# An antibody Fv against a Fis-like DNA-binding protein

The binder covers a mostly helical surface of a putative bacterial Fis-like DNA-binding protein. This surface includes a hydrophobic patch, a loop carrying acidic residues, and a helix rich in basic ones.

Target sequence: MTREGPLAACVKTALERYFRQLDGEKATDLYDMVLAQIEKPLLEMVMSHVQSNQCKAAEILGINRNTLRKKLRAHGLSNDKPRKRPRRRK

Starting design: VH: EVQLVQSGAEVKKPGSSVKVSCKASGGNFTIAVISWVRQAPGQGLEWMGVINVIFGYTNYAQKFQGRVTITADESTSTAYMELSSLRSEDTAVYYCARMDSPSFYSALAYWGQGTLVTVSS VL: NFMLTQPHSVSESPGKTVTISCTRSSGSITDSYVQWYQQRPGSAPTTVIYENNKLFSGVPDRFSGSIDSSSNSASLTISGLKTEDEADYYCQSNDYFFYTTVFGGGTKLTVL

Modelled complex:
């Protein structure tokens, strides 16, 4: 007997509807589709909690900072832009 | 079998918004994954974003973050793309495309006819 | 993010064979599937090749796709070239880390 928390129940409910609606279509790449949907709100909430401190967010998430930066970019949660910094000559 | 019919051409002023519709027939729209792709005159294809209808999940190209909104209405089998703060560089033909399978990574198999949006001062 | 680089144009005579390349700038070409699209002037694109080398429905078997991991590229090959093959051709792949679709710059094929 298993008692589900609300997170697991939400995932199951969404996937039950997904599989019901497939109706003969091939399910592909479901892992990344589900992961992307969970990952975005996870990152949003952690970044909000640490007031956008990426170092603290990476620590809380248990991932390195480079990985966090890439994931934030992947979900449109980064304001980072490539910097153009000409080197000064001495 | 899947067919996508887009709304008609639009002429817009800089600073305004445009909302292009993409009505699907054939197939099951609820499970559809719809990408939006634009093409400026004489230029190549530029991916703008995607929606997974059943999950209501969207992802956008970084270039369009903050300006583009993609939505879907299951009751009318219609996807929408809204682009705000229009500039002359946004003059393009805008396409919707349904993915071959219910996946972000499959081929863009079924294309709408395109909607010309002209942004002129 | 990676880029897909295609030659700007290629030309060849009817009946001959042409190959259009698509080179990936970073990461491996084998990390994700490559698709190919044909676009005739004034028309929406149509799918020619999906999943590297599979023909889309209704596409003649004189079209083929291939992957070369050593040059980090994909290729579209059209044999028995016909005048109706004159079009722009785009390769496309996906970035699984950023959840994005990436198009090549496109290649104009002229059939002389």
């Amino acid at each position: 007997m298993t008692r589900e928390g609300p997170l697991a129940a939400c995932v199951k409910t969404a996937l039950e509807r997904y599989f019901r609606q497939l109706d003969g279509e091939k399910a592909t790449d479901l892992y990344d589709m589900v992961l992307a949907q969970i990952e975005k709100p996870l990152l949003e909430m952690v970044m909000s909690h640490v007031q956008s401190n990426q170092c603290k967010a990476a620590e809380i998430l248990g991932i390195n900072r480079n990985t966090l930066r890439k994931k934030l970019r992947a979900h449109g949660l980064s304001n980072d832009k490539p910097r153009k910094r000409p080197r000064r000559r001495k | 079998e899947v067919q996508l019919v887009q709304s008609g051409a639009e002429v817009k002023k800089p600073g305004s918004s445009v909302k292009v519709s993409c009505k699907a027939s054939g197939g099951n729209f609820t499970i559809a994954v719809i990408s939006w792709v634009r093409q400026a005159p004489g230029q190549g294809l530029e991916w703008m974003g995607v929606i997974n209808v059943i999950f209501g999940y969207t992802n956008y190209a970084q270039k369009f973050q903050g300006r583009v909104t993609i939505t879907a209405d299951e009751s009318t089998s219609t996807a929408y793309m809204e682009l705000s703060s229009l500039r002359s560089e946004d003059t393009a033909v805008y396409y919707c495309a349904r993915m071959d399978s219910p996946s972000f990574y499959s081929a863009l198999a079924y294309w709408g006819q395109g909607t010309l949006v002209t942004v002129s001062s | 993010n990676f880029m897909l680089t295609q030659p700007h144009s290629v030309s060849e005579s009817p009946g001959k064979t042409v190959t259009i390349s698509c080179t990936r700038s970073s990461g491996s070409i084998t990390d994700s599937y490559v698709q190919w699209y044909q676009q005739r002037p004034g028309s929406a694109p149509t799918t020619v090749i999906y999943e590297n080398n599979k023909l889309f429905s209704g596409v003649p078997d004189r079209f083929s796709g291939s992957i070369d991991s050593s040059s980090n590229s994909a290729s579209l090959t059209i044999s028995g070239l016909k005048t109706e093959d004159e079009a722009d051709y785009y390769c496309q792949s996906n970035d699984y880390f950023f959840y994005t679709t990436v198009f090549g710059g496109g290649t104009k094929l002229t059939v002389l």

Binder residues are marked HC (heavy chain) or LC (light chain), and numbering runs sequentially along each chain, without an antibody numbering scheme. All structures and outcomes here are model predictions; none comes from an experiment. Each trial makes replacements in the incumbent, the best design so far, and is compared with it.

## 1. HC Ser101 to Glu

The variant assessed here carries HC Ser101 to Glu, and its predicted binding is weaker than the incumbent's. The serine, in CDR-H3, hydrogen-bonds to target Thr28. The variant has no reliable pose, so we can only infer that a longer, negative side chain suits this acidic loop poorly. The starting design stays.

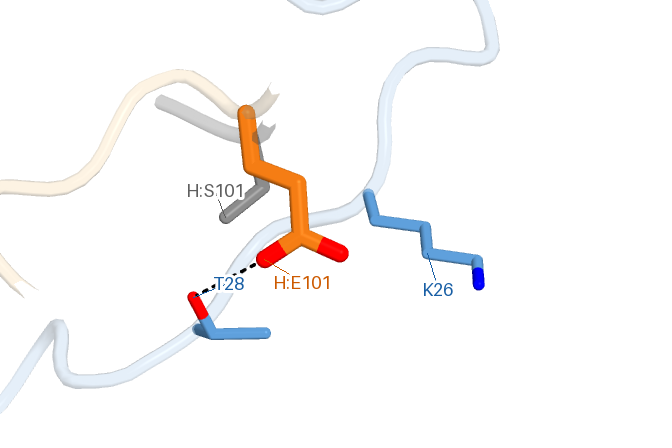
HC Ser101 to Glu beside target Lys26 and Thr28, with the old side chain gray, the new one orange and target residues blue. Throughout, dashed lines are the polar contacts of just the one model drawn; the discussion ignores those that don't recur across predictions.

## 2. HC Ser103 to Met, LC Phe97 to Leu

If we introduce HC Ser103 to Met and LC Phe97 to Leu, we see far looser predicted binding. The CDR-H3 serine hydrogen-bonds to target Asp29, while the CDR-L3 phenylalanine lies against target Lys70 and Lys71. Losing either the hydroxyl or the ring could matter, but the variant cannot be placed with confidence, and neither replacement is isolated. Both are dropped.

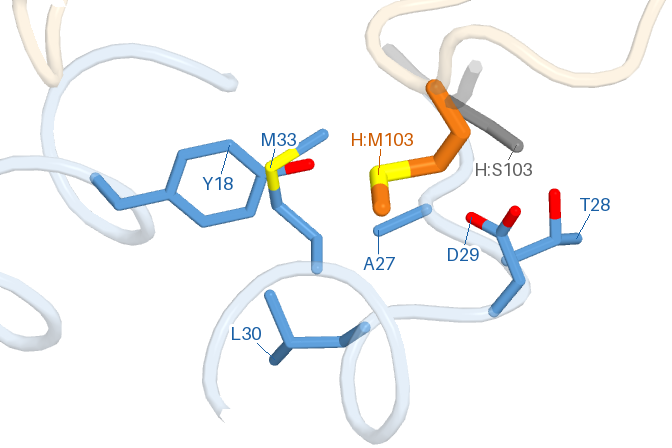
HC Ser103 to Met, with target Thr28, Asp29 and Met33.

## 3. HC Ile54 to Tyr, HC Arg98 to His

Following HC Ile54 to Tyr and HC Arg98 to His, predicted binding is reduced. The CDR-H2 isoleucine rests against target Arg17, Tyr18 and Gln21, and the CDR-H3 arginine forms a salt bridge with target Glu25. Histidine, shorter and mostly neutral, probably cannot keep that bridge, and tyrosine may crowd its site. The new pose is too uncertain to tell, and the incumbent stands.

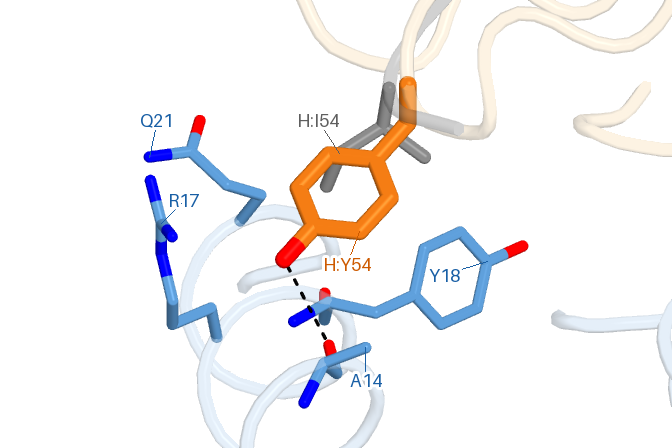
HC Ile54 to Tyr, with target Arg17, Tyr18 and Gln21.

## 4. HC Ile31 to Glu, LC Phe97 to Glu

Here we assess HC Ile31 to Glu with LC Phe97 to Glu, and computed binding is far weaker than the incumbent's. The CDR-H1 isoleucine contacts target Tyr18, Gln21 and Leu22, where burying a charge is probably costly. A glutamate at LC 97 might seem suited to the target's lysines, but it gives up the ring that lies against them. No dependable pose emerges, and neither replacement is kept.

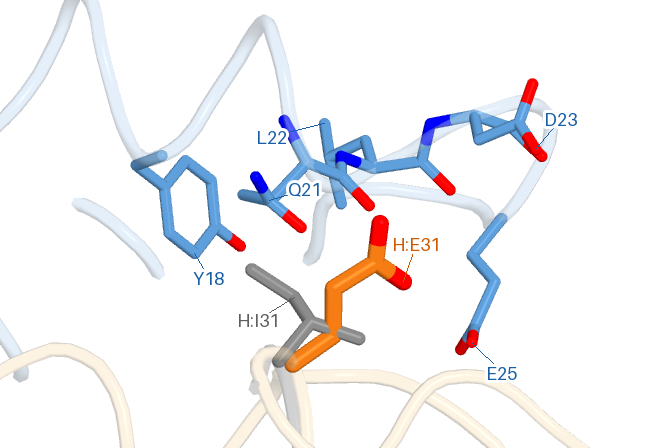
HC Ile31 to Glu, laid onto the incumbent's pose, with target Tyr18, Gln21 and Leu22.

## 5. LC Tyr96 to Arg

If we introduce LC Tyr96 to Arg, we see far tighter predicted binding. The CDR-L3 tyrosine only grazes target Asp32, whereas arginine forms a salt bridge with it, the likely source of the gain.

Elsewhere, HC Phe55 gains contact with target Met33, and HC Pro102 with target Tyr18. HC Tyr57 loses its hydrogen bond to target His75, and LC Lys54 approaches the like-charged target Lys26, but these costs appear to be outweighed. This variant becomes the incumbent.

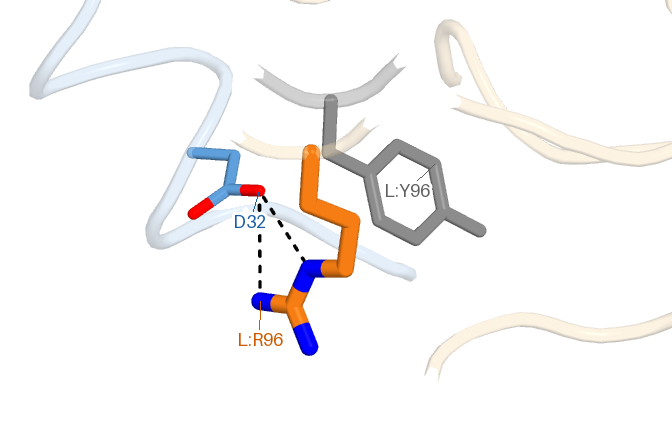
LC Tyr96 to Arg, with target Asp32.

## 6. HC Pro102 to Asn

Following HC Pro102 to Asn, modelled binding is greatly reduced. The CDR-H3 proline sits against target Tyr18 and Leu22, and its backbone hydrogen-bonds to that tyrosine. Asparagine instead hydrogen-bonds to target Glu25.

The salt bridges from HC Arg98 to target Glu25 and from LC Glu51 to target Lys26 disappear, as does the HC Ser101 bond to target Thr28. Proline's rigidity probably holds the loop in a shape that supports these contacts, and it is retained.

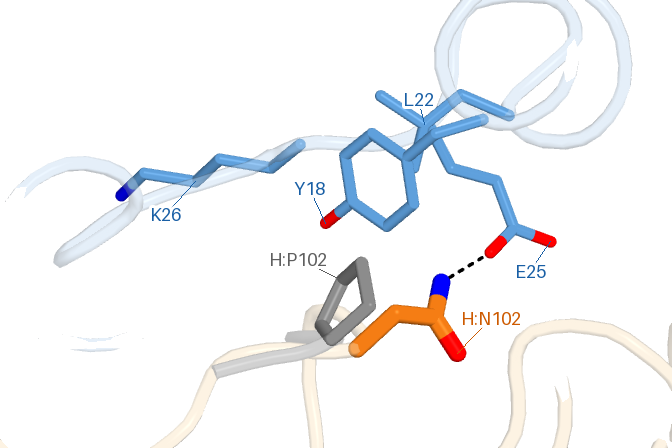
HC Pro102 to Asn, with target Tyr18, Leu22 and Glu25.

## 7. HC Phe55 to Trp

This variant carries HC Phe55 to Trp, and its predicted binding is stronger than the incumbent's. The CDR-H2 phenylalanine touches target Ala14, Tyr18, Met33 and Gln37. Tryptophan trades Gln37 for target Leu15 and Val34, and hydrogen-bonds to the backbone of Ala14. The larger ring seems to fill the hydrophobic patch better while supplying a donor that phenylalanine lacks. LC Lys54 also moves clear of target Lys26. The replacement is carried forward.

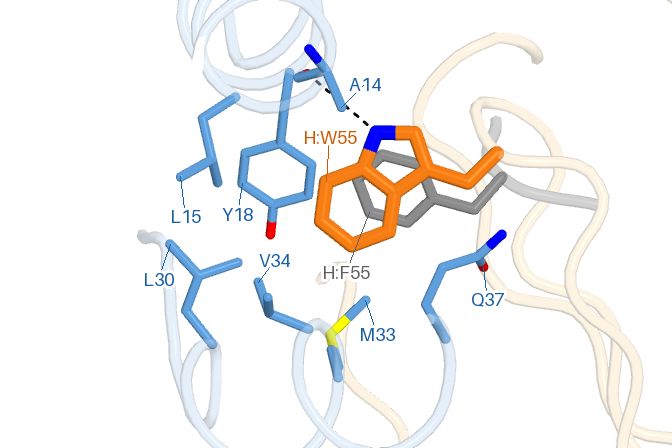
HC Phe55 to Trp, with target Ala14, Leu15, Tyr18, Met33 and Val34.

## 8. LC Phe98 to Tyr

If we introduce LC Phe98 to Tyr, predicted binding holds about steady. Either ring at this CDR-L3 position lies against target Lys70 and Ala74, and the added hydroxyl finds no partner on the target. HC Ser103 loses a hydrogen bond to target Thr28 at no evident cost. The incumbent keeps phenylalanine.

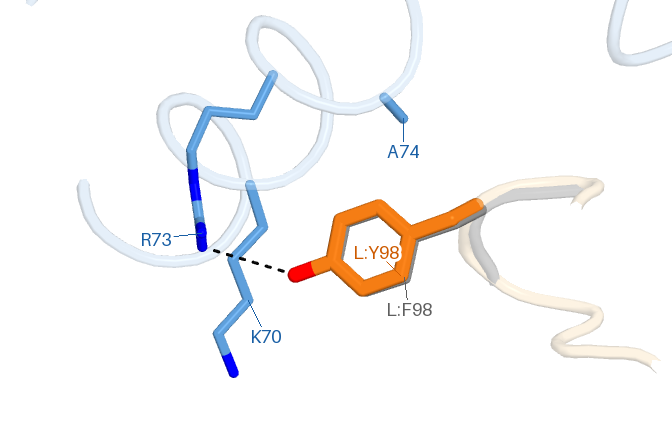
LC Phe98 to Tyr, with target Lys70, Arg73 and Ala74.

## 9. HC Tyr57 to Gln

Following HC Tyr57 to Gln, computed binding is essentially unaltered. The CDR-H2 tyrosine leans on target Ala36 and Gln37. Glutamine gives up Ala36 but hydrogen-bonds to Gln37 and the backbone of target Met33. The polar contacts plausibly offset the lost packing, and tyrosine stays.

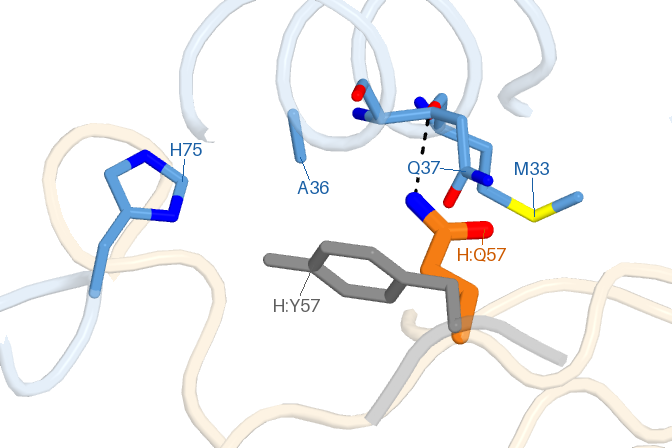
HC Tyr57 to Gln, with target Met33, Ala36 and Gln37.

## 10. HC Ser103 to Tyr

We now assess HC Ser103 to Tyr, whose predicted binding is far weaker than the incumbent's. Serine hydrogen-bonds to target Thr28 and Asp29; tyrosine makes neither bond and rests on target Lys26 and Thr28.

HC Ile31 also loses its packing with target Tyr18, HC Arg98 its salt bridge, and HC Ser101 its hydrogen bond. The site appears to need a small polar residue, which would also fit the methionine result in trial 2. Serine is retained.

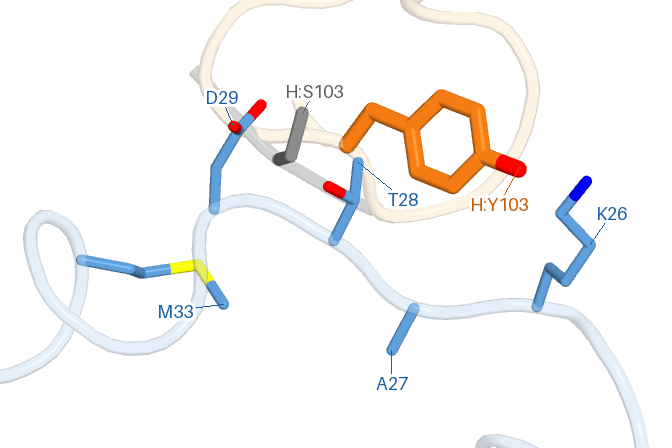
HC Ser103 to Tyr, with target Lys26, Thr28 and Asp29.

## 11. HC Tyr57 to Phe

If we introduce HC Tyr57 to Phe, we see roughly steady predicted binding. Phenylalanine preserves the contacts with target Ala36 and Gln37 and adds target Lys40. The hydroxyl thus seems dispensable, and together with trial 9 this suggests a tolerant position. The incumbent is unchanged.

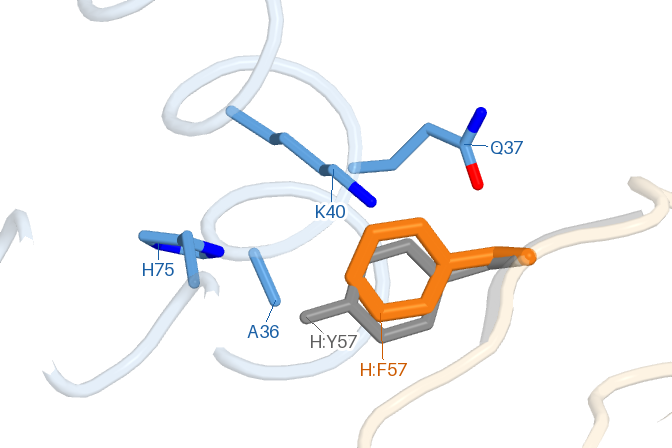
HC Tyr57 to Phe, with target Ala36, Gln37 and Lys40.

## 12. HC Trp55 to Val, HC Tyr105 to Ile

Following HC Trp55 to Val and HC Tyr105 to Ile, predicted binding is sharply reduced. The tryptophan covers the hydrophobic patch, while the CDR-H3 tyrosine contacts target Asp29 and hydrogen-bonds to target Asp32. Smaller aliphatic side chains presumably sacrifice both surface and hydrogen bonds, although there is no trustworthy pose to inspect. We cannot divide the loss between them, and both are discarded.

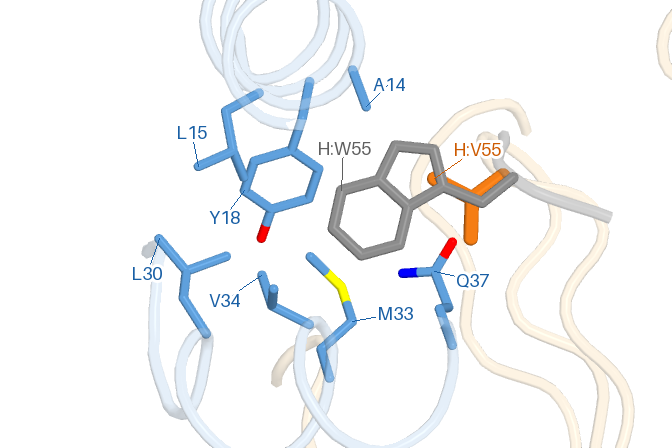
HC Trp55 to Val, with target Ala14, Tyr18, Met33 and Val34.

## 13. HC Asn52 to Ile, HC Asp100 to Leu

This variant combines HC Asn52 to Ile with HC Asp100 to Leu, and its modelled binding is stronger than the incumbent's. In CDR-H2, isoleucine touches target Met33, as asparagine does. In CDR-H3, both aspartate and leucine only brush target Glu25. HC Phe104 gains contact with target Asp32 and Ala36, while target Thr28 exchanges its hydrogen bonds with HC Ser101 and HC Ser103 for packing against the latter.

A nonpolar partner for methionine may help, as may less negative charge near an acidic loop, but the contacts do not settle which. Both replacements are carried forward.

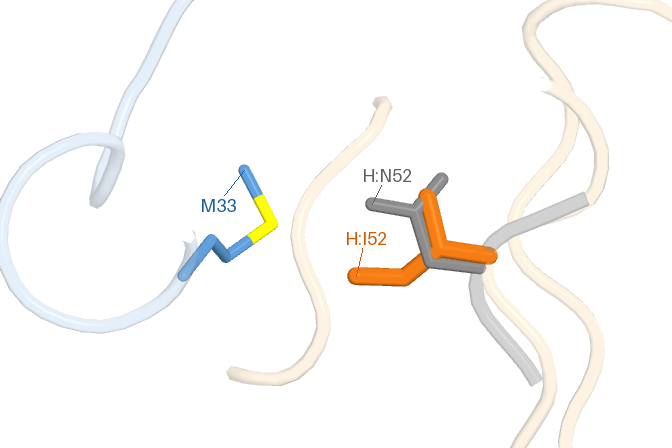
HC Asn52 to Ile, with target Met33.

## 14. HC Ile54 to Tyr

If we introduce HC Ile54 to Tyr alone, we see looser predicted binding. Tyrosine still meets target Arg17, Tyr18 and Gln21, but the hydrogen bond from this position's backbone to Arg17 is gone. HC Asn28 also loses a hydrogen bond to target Gln21, and HC Trp55 its bond to target Ala14. Despite some new packing nearby, the bulkier ring seems to unsettle its neighbours. Isoleucine stays.

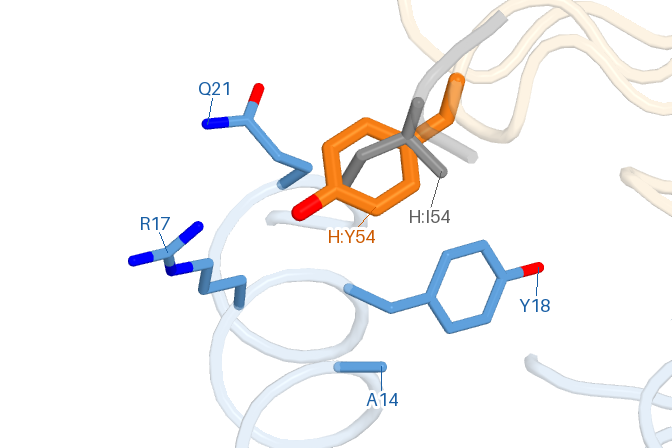
HC Ile54 to Tyr, with target Ala14, Arg17, Tyr18 and Gln21.

## 15. HC Arg98 to His, HC Ser106 to Asn

Following HC Arg98 to His and HC Ser106 to Asn, computed binding is reduced. Histidine makes no consistent target contact, so the salt bridge to target Glu25 is lost. At HC 106, also in CDR-H3, either residue scarcely reaches target Asp29. Elsewhere, HC Phe104 gains contact with Asp29 and HC Pro102 shifts its packing from target Tyr18 to Leu22. The missing bridge is a plausible cause, consistent with trial 3, but neither trial isolates it. The incumbent stands.

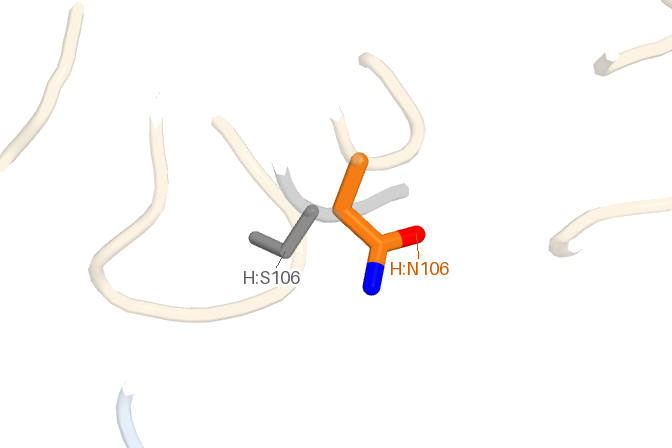
HC Ser106 to Asn, with no target residue near enough to draw.

## The resulting design

The best design is the trial 13 variant, predicted to bind far more strongly than the start. It carries LC Tyr96 to Arg, HC Phe55 to Trp, HC Asn52 to Ile and HC Asp100 to Leu.

Final design: VH: EVQLVQSGAEVKKPGSSVKVSCKASGGNFTIAVISWVRQAPGQGLEWMGVIIVIWGYTNYAQKFQGRVTITADESTSTAYMELSSLRSEDTAVYYCARMLSPSFYSALAYWGQGTLVTVSS VL: NFMLTQPHSVSESPGKTVTISCTRSSGSITDSYVQWYQQRPGSAPTTVIYENNKLFSGVPDRFSGSIDSSSNSASLTISGLKTEDEADYYCQSNDRFFYTTVFGGGTKLTVL

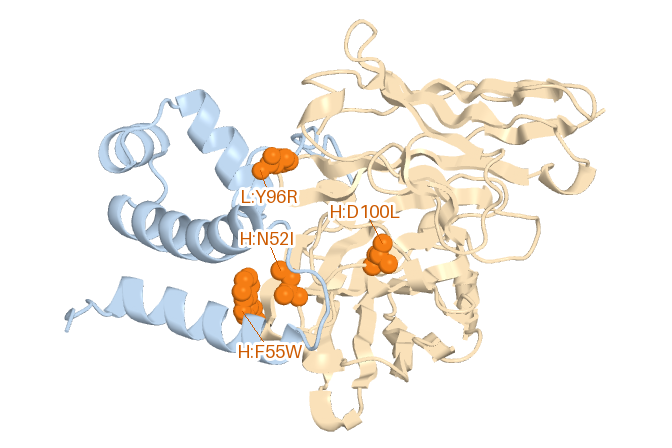
The whole final complex, with the target pale blue, the binder pale orange and side chains that differ from the start as orange spheres.

## What this target wants

On the target's hydrophobic patch around Tyr18 and Met33, the predictions favor tryptophan at HC 55, the compact isoleucine at HC 54 and a rigid proline at HC 102. They also favor nonpolar residues at HC 52 and HC 100, tested only as a pair.

Along the acidic stretch, they favor arginine at LC 96 facing target Asp32, and a small serine at HC 103 facing target Asp29. Paired replacements give less direct support for keeping the positive HC Arg98, the nonpolar HC Ile31, and the rings of HC Tyr105 and LC Phe97. There is latitude at HC 57 (Tyr, Phe or Gln) and LC 98 (Phe or Tyr).

The predictions disfavor bulky rings at HC 54 and HC 103, glutamate at HC 101, and shrinking HC 55 and HC 105 together. They also caution against counting a new contact as a gain before checking what its neighbours lose.